Scientist: How does a binder grip a helix crowded with glutamates, where small nonpolar side chains offer most of the footholds? That is the problem posed by this site on 30S ribosomal protein S17e from Nitrososphaerota.

The target sequence is: MNRIKRISMQLIGKHSDLFGDDYDKNKEVLDKVAVFRSKQLRNEVAGYITAYMRGQMDSEEEEQGEEAEGAEEIAESVTE

The starting 77-residue minibinder is: GAKAAKRRLLIATARLLIRIIRKAKKRFKRNIKMYKRAKKNKDPKSEAYIGRKLARLRRRIKRLQRLLIKVKKKLAQ

Here is the predicted structure of the unmutated complex.
């Protein structure tokens, strides 16, 4: 598992703009930017990158939730 | 005066609500994709987790939309 993480983080570092939260899209990106010894290894790296990107998305959701709560308070105040 | 200040605040609040609703709908769409994938992969823990997020997002969007209607009604007065 440390190998998968190491490879995945190196690729994220090199190609940060190319990866997203979609496993199938990340597999396609990996086929374009890297050569893997096996399809199994490529799939495991794609899975790790996808999970990493979804974790980043969860952090953004938390920030957006706080923003939404603030807006609700303002709207309730101005409309009583 | 106070009426003009209140109207400016209502306009700003409506604009803020519209922006936040757009962001929430985009995130809802992303979570729908992940929910469908969890179902396809027969991953019931992920499916339940994402399902709870979808329910929370749906409630948030509905609440924000109701508040936007209230703000728009105040502006029409």
């Amino acid at each position: 598992m440390n190998r998968i993480k190491r490879i995945s983080m190196q690729l994220i570092g090199k190609h940060s703009d190319l990866f997203g939260d979609d496993y199938d899209k990340n597999k396609e990106v990996l086929d374009k930017v890297a050569v893997f010894r096996s399809k199994q290894l490529r799939n495991e790296v794609a899975g790790y990158i996808t999970a990493y990107m979804r974790g980043q998305m969860d952090s953004e959701e938390e920030e957006q939730g706080e923003e939404a709560e603030g807006a609700e308070e303002i709207a309730e105040s101005v409309t009583e | 005066g106070a009426k003009a200040a209140k109207r400016r605040l209502l306009i700003a609040t409506a604009r803020l609500l519209i922006r936040i609703i757009r962001k929430a709908k985009k995130r809802f769409k992303r979570n729908i994709k992940m929910y469908k994938r969890a179902k396809k992969n027969k991953d019931p823990k992920s499916e339940a987790y994402i399902g709870r997020k979808l329910a929370r997002l749906r409630r948030r969007i509905k609440r924000l939309q109701r508040l936007l209607i209230k703000v728009k009604k105040k502006l029409a007065q």

Colleague: Every structure and binding effect here is computed, not measured. The binder lays two helices against the target, meeting its alanines and valine with mostly nonpolar side chains and its acids with lysines and arginines. Each mutation is made in the template, the best binder so far.

Scientist: What does L64N do?

Colleague: Predicted affinity is about the same, so the template stays. Leu64, in the binder's second helix, rests against target Glu72, and asparagine hydrogen-bonds to it instead. One kind of contact may compensate for the other.

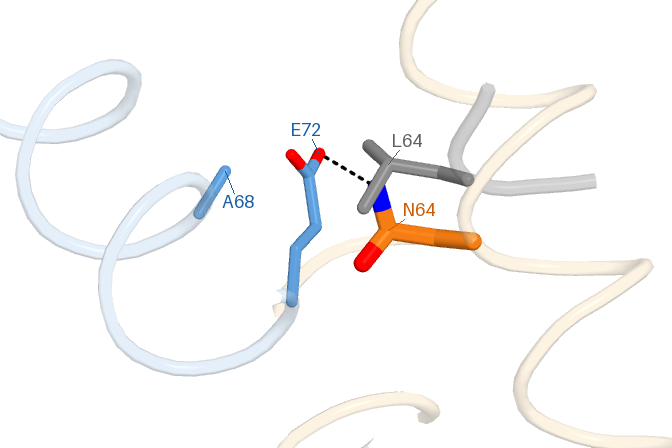
L64N, with the old side chain in gray, the new one in orange, and target Ala68 and Glu72 in blue. These views use one predicted model apiece and draw its polar contacts as dashes; the description keeps to bonds found in a majority of the models.

Scientist: And L16Q+I20V, in the first helix?

Colleague: Expected binding hardly changes, and neither is kept. Binder position 16 still touches target Ala71, and position 20 still meets target Glu67 and Ala68. A polar side chain and a shorter one seem tolerable here together.

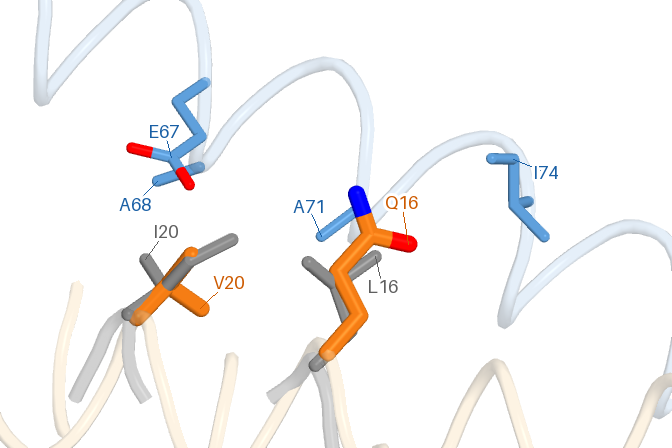
L16Q+I20V beside target Glu67, Ala68, Ala71 and Ile74.

Scientist: What about R27M+R30K?

Colleague: This mutant is expected to be a stronger binder and becomes the template. Binder Arg27 has salt bridges to target Glu60 and Glu61 and a hydrogen bond to the Met57 backbone. Methionine gives these up but lies along both glutamates and target Gln64, which gains hydrogen bonds to binder Arg60 and the Ile20 backbone. Binder Lys30 keeps the contact with target Met57. This pair alone cannot show which mutation helps.

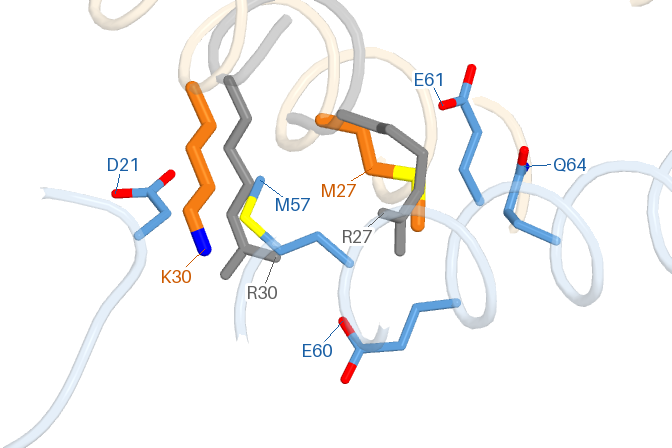
R27M+R30K with target Met57, Glu60, Glu61 and Gln64.

Scientist: How does K70Y+K74Q fare?

Colleague: Predicted affinity is lower. Both positions, near the binder's C-terminus, still touch target Thr79, but binder Val71 loses that residue and binder Thr13 loses target Ile74. Removing positive charge near an acidic target may also cost something.

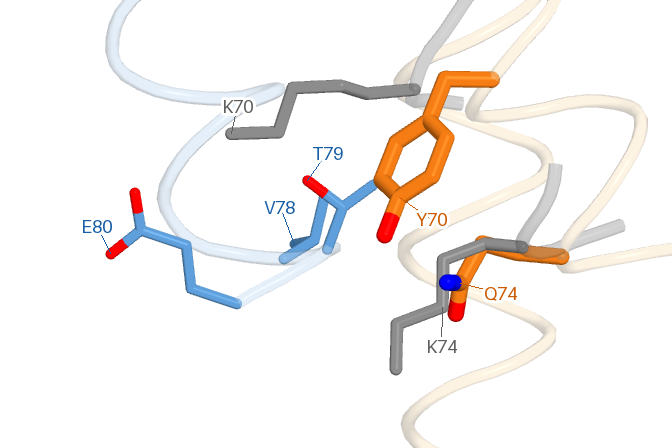
K70Y+K74Q near target Val78, Thr79 and Glu80.

Scientist: What happens with R56Y?

Colleague: It is expected to be a weaker binder. Neither side chain at this second-helix position makes lasting contact with the target, so contacts don't explain it. Longer-range attraction from the arginine is one possibility.

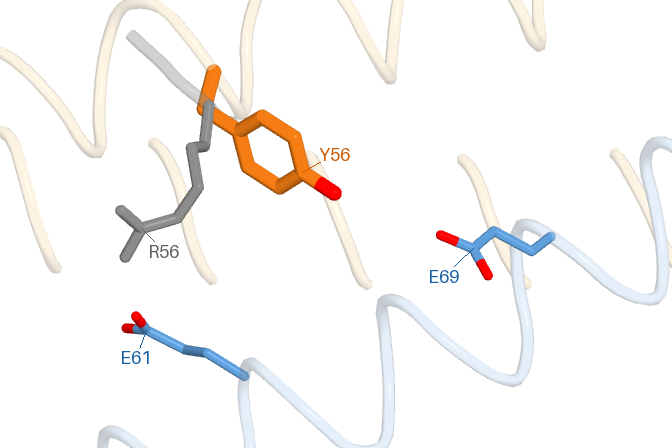
R56Y with target Glu61 and Glu69.

Scientist: And R60H, a turn further along?

Colleague: Here predicted affinity is lower too. Histidine still touches target Ala68 but lacks arginine's hydrogen bond to target Gln64. Being shorter and mostly neutral, it probably supplies neither the reach nor the charge.

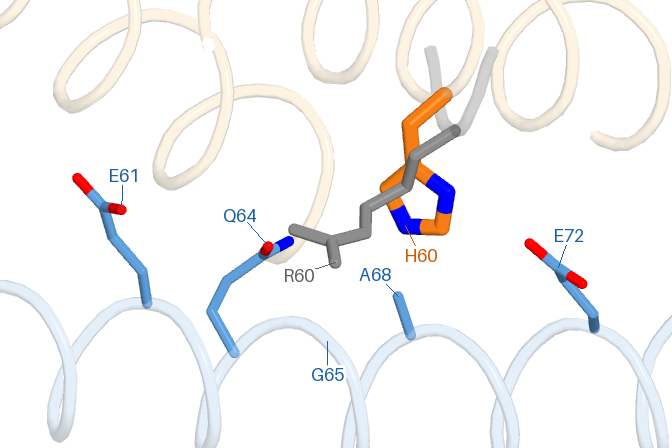
R60H facing target Gln64, Gly65 and Ala68.

Scientist: What comes of R56D+V71E?

Colleague: Predicted affinity is far lower, and the mutant cannot be placed reliably on the target. In the template, Val71 touches target Thr79, while Arg56 has no steady partner. Adding acids opposite an acidic surface plausibly causes repulsion, though their shares cannot be separated.

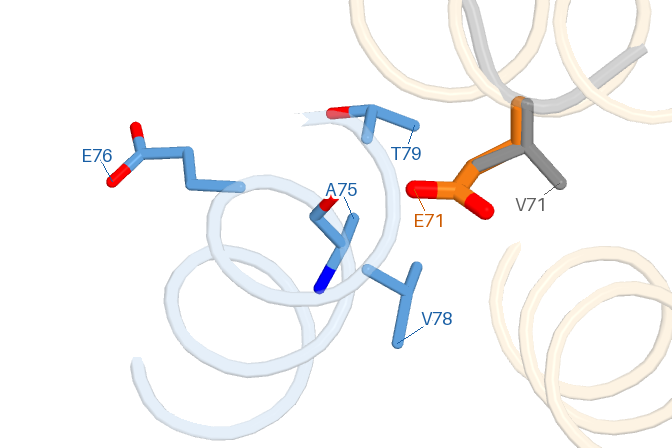
V71E laid onto the template's pose, near target Ala75, Glu76, Val78 and Thr79.

Scientist: How about K53A+L64R?

Colleague: A much weaker binder is expected, with no dependable binding geometry. Alanine cannot make binder Lys53's salt bridges to target Asp58 and Glu61, and arginine puts a long, charged group where binder Leu64 fits against target Ala68 and Glu72. Either could be responsible.

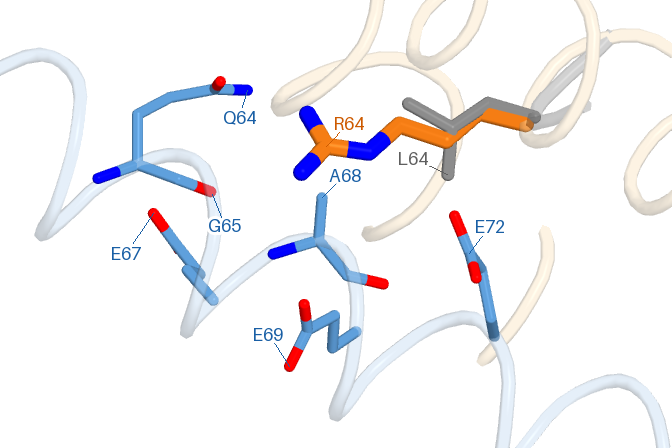
L64R superimposed on the template's pose, with target Ala68, Glu69 and Glu72.

Scientist: What does L10M change?

Colleague: Predicted affinity holds about level, and leucine stays. Both side chains reach target Val78 from the first helix, suggesting some freedom in nonpolar shape, although binder Lys6 loses its hydrogen bond to that valine's backbone.

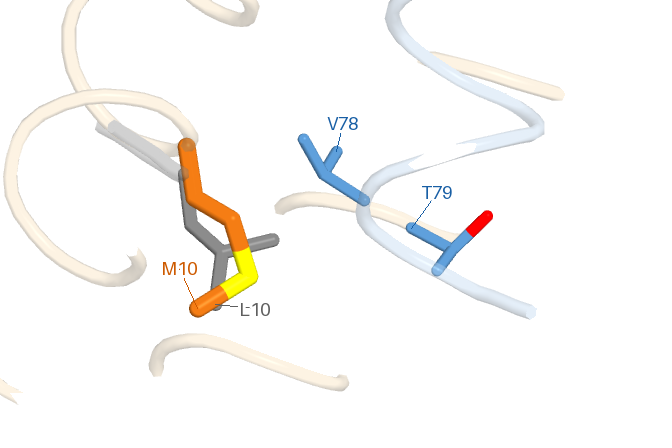
L10M beside target Val78 and Thr79.

Scientist: And A24L+L57Y?

Colleague: This pair is expected to make a weaker binder. Binder Leu24, like the alanine, only grazes the target. Binder Tyr57 adds a hydrogen bond to target Glu61, and binder Arg60 gains a salt bridge to target Glu69. However, target Gln64 loses its links to binder Ile20, Met27 and Arg60. The added bulk may disturb an arrangement worth more than the new contacts.

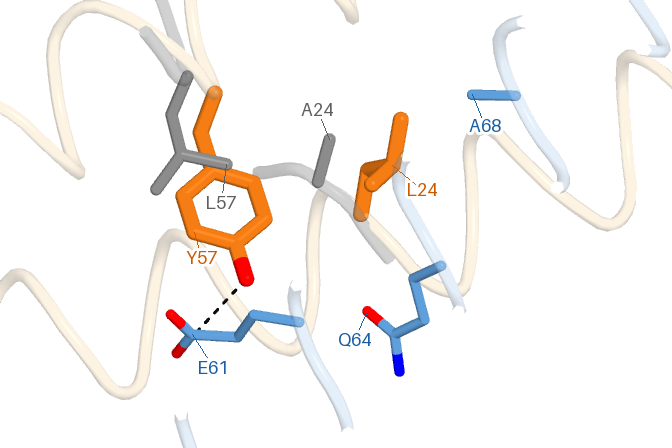
A24L+L57Y around target Glu61, Gln64 and Ala68.

Scientist: Where does L17F+R37L come out?

Colleague: Its predicted affinity is lower. Binder Phe17 sits more fully against target Ala71 and Ala75 than leucine does, but binder Leu37 cannot keep arginine's salt bridge to target Asp22. The bridge from binder Lys53 to target Glu61 also goes. Lost charge pairing may outweigh the extra packing.

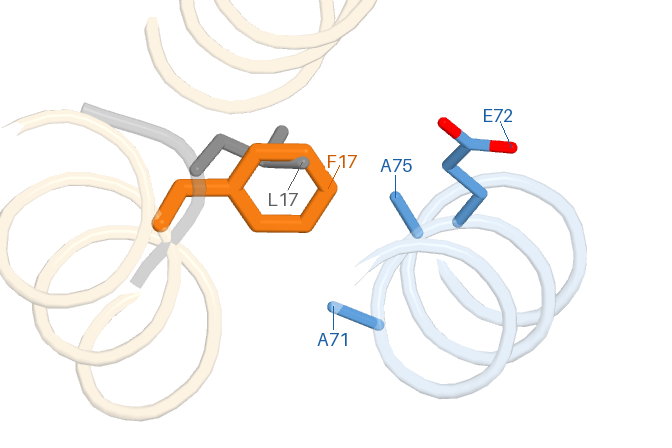
L17F with target Ala71, Glu72 and Ala75.

Scientist: What about reverting position 30 with K30R?

Colleague: Predicted affinity is higher, making this the template. Arginine keeps the contact with target Met57, and its broad guanidinium group adds salt bridges to target Glu60 and Glu61. Only R27M now separates the template from the start, so that mutation apparently accounts for the earlier gain.

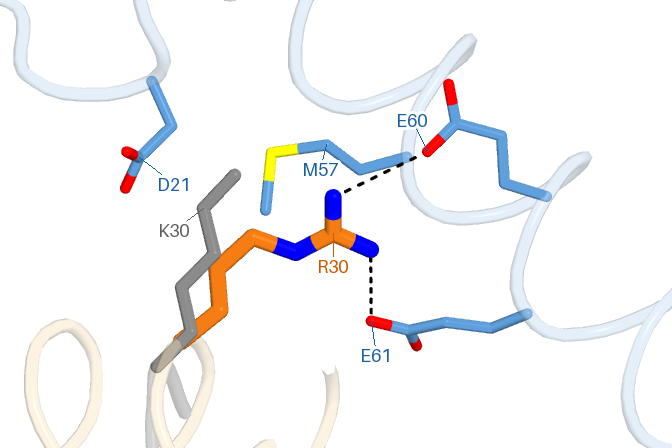
K30R beside target Met57, Glu60 and Glu61.

Scientist: How does R37H+R63K compare?

Colleague: It is expected to be a weaker binder. Binder His37 offers a hydrogen bond to target Asp22 in place of arginine's salt bridges to Asp21 and Asp22. Binder Lys63 keeps the bridge to target Glu72 and adds one to Glu76. That points toward position 37, without isolating it.

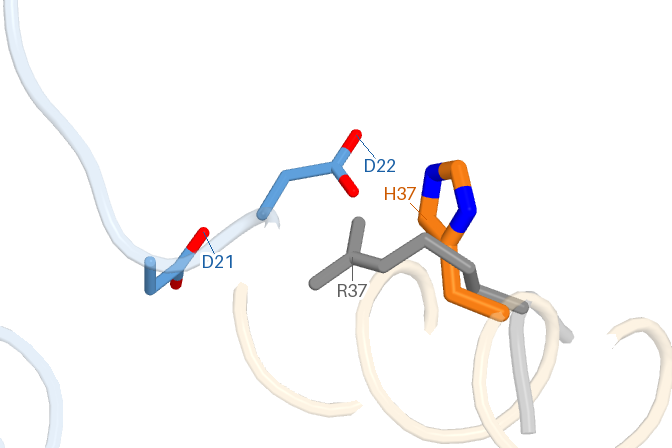
R37H next to target Asp21 and Asp22.

Scientist: And I20K+R63A?

Colleague: Predicted affinity is much lower, and the docking is uncertain. Binder Ile20 normally nestles against target Glu67 and Ala68, where partly burying a lysine could be costly. Alanine also removes binder Arg63's salt bridge to target Glu72.

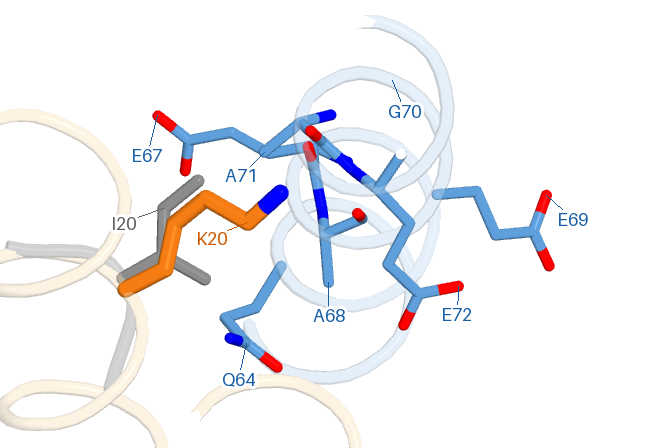
I20K overlaid on the template's pose, among target Gln64, Glu67, Ala68 and Ala71.

Scientist: What does M27T do?

Colleague: Expected binding is essentially unchanged, so methionine remains. Threonine keeps the contact with target Glu61 and hydrogen-bonds to target Gln64, which loses its bonds to binder Ile20 and Arg60. The exchange seems to balance.

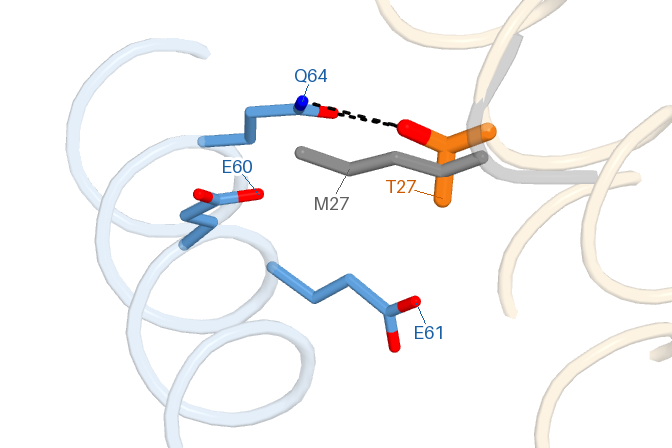
M27T with target Glu60, Glu61 and Gln64.

Scientist: What about I20K+R30I?

Colleague: A far weaker binder is expected, with no trustworthy placement. Isoleucine cannot form binder Arg30's salt bridges to target Glu60 and Glu61, and lysine again replaces the nonpolar contact at target Ala68. Both I20K mutants fare badly, which casts suspicion on it, but each also removes an arginine.

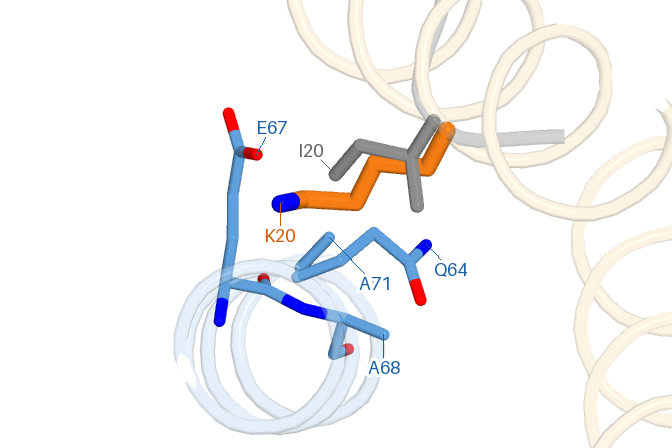
I20K placed on the template's pose, near target Gln64, Glu67, Ala68 and Ala71.

Scientist: How does M27L+S46R fare?

Colleague: Its predicted affinity is higher, and both mutations enter the template. Binder Leu27 leaves target Glu60 but keeps Glu61 and Gln64. In the binder's second helix, Ser46 has no steady partner, whereas Arg46 bridges to target Asp21 and lies against target Arg54 despite their like charges. Target Asp22 trades its bridge to binder Arg37 for a hydrogen bond to binder Asn41. The added contacts may help, but neither mutation is isolated.

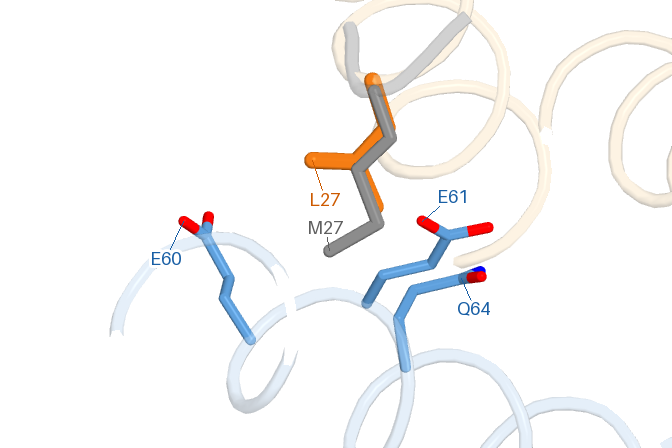
M27L beside target Glu60, Glu61 and Gln64.

Scientist: Which design is best overall?

Colleague: That one, carrying R27L+S46R relative to the start, with far higher predicted affinity and a confidently modelled interface.

Its sequence is: GAKAAKRRLLIATARLLIRIIRKAKKLFKRNIKMYKRAKKNKDPKREAYIGRKLARLRRRIKRLQRLLIKVKKKLAQ

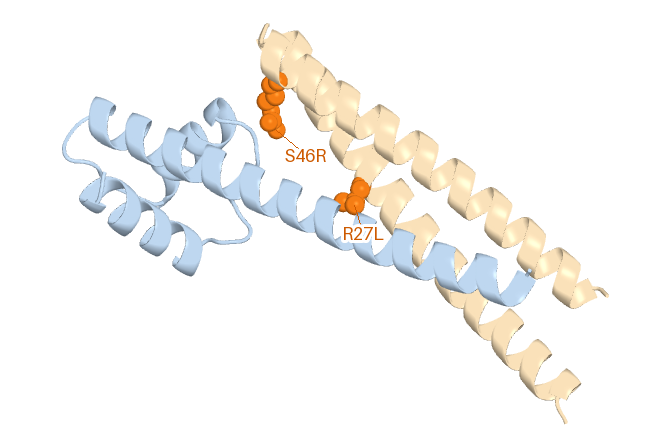
The whole final complex, with the target pale blue, the binder pale orange and the R27L+S46R side chains as orange spheres.

Scientist: So what does this target want from a binder?

Colleague: The predictions favor a largely nonpolar strip flanked by positive charge. Binder Leu9, Leu10, Thr13, Leu16, Leu17 and Ile20 cover target Val78, Ala75, Ile74, Ala71 and Ala68, with binder Leu64, Leu67 and Val71 alongside. At binder position 27, uncharged methionine, threonine or leucine appears preferable to arginine, and each contacts target Gln64.

Around that strip, they favor long basic side chains. Arginine outdoes lysine at binder position 30, near target Glu60, and histidine at position 60, near target Gln64. Binder Arg37 and Arg46 pair with target Asp21, binder Lys53 with target Asp58 and Glu61, and binder Arg63 with target Glu72.

They disfavor adding acids, stripping basic residues such as binder Arg56, putting charges at binder positions 20 and 64, and crowding target Gln64, though much of that evidence comes from paired mutations.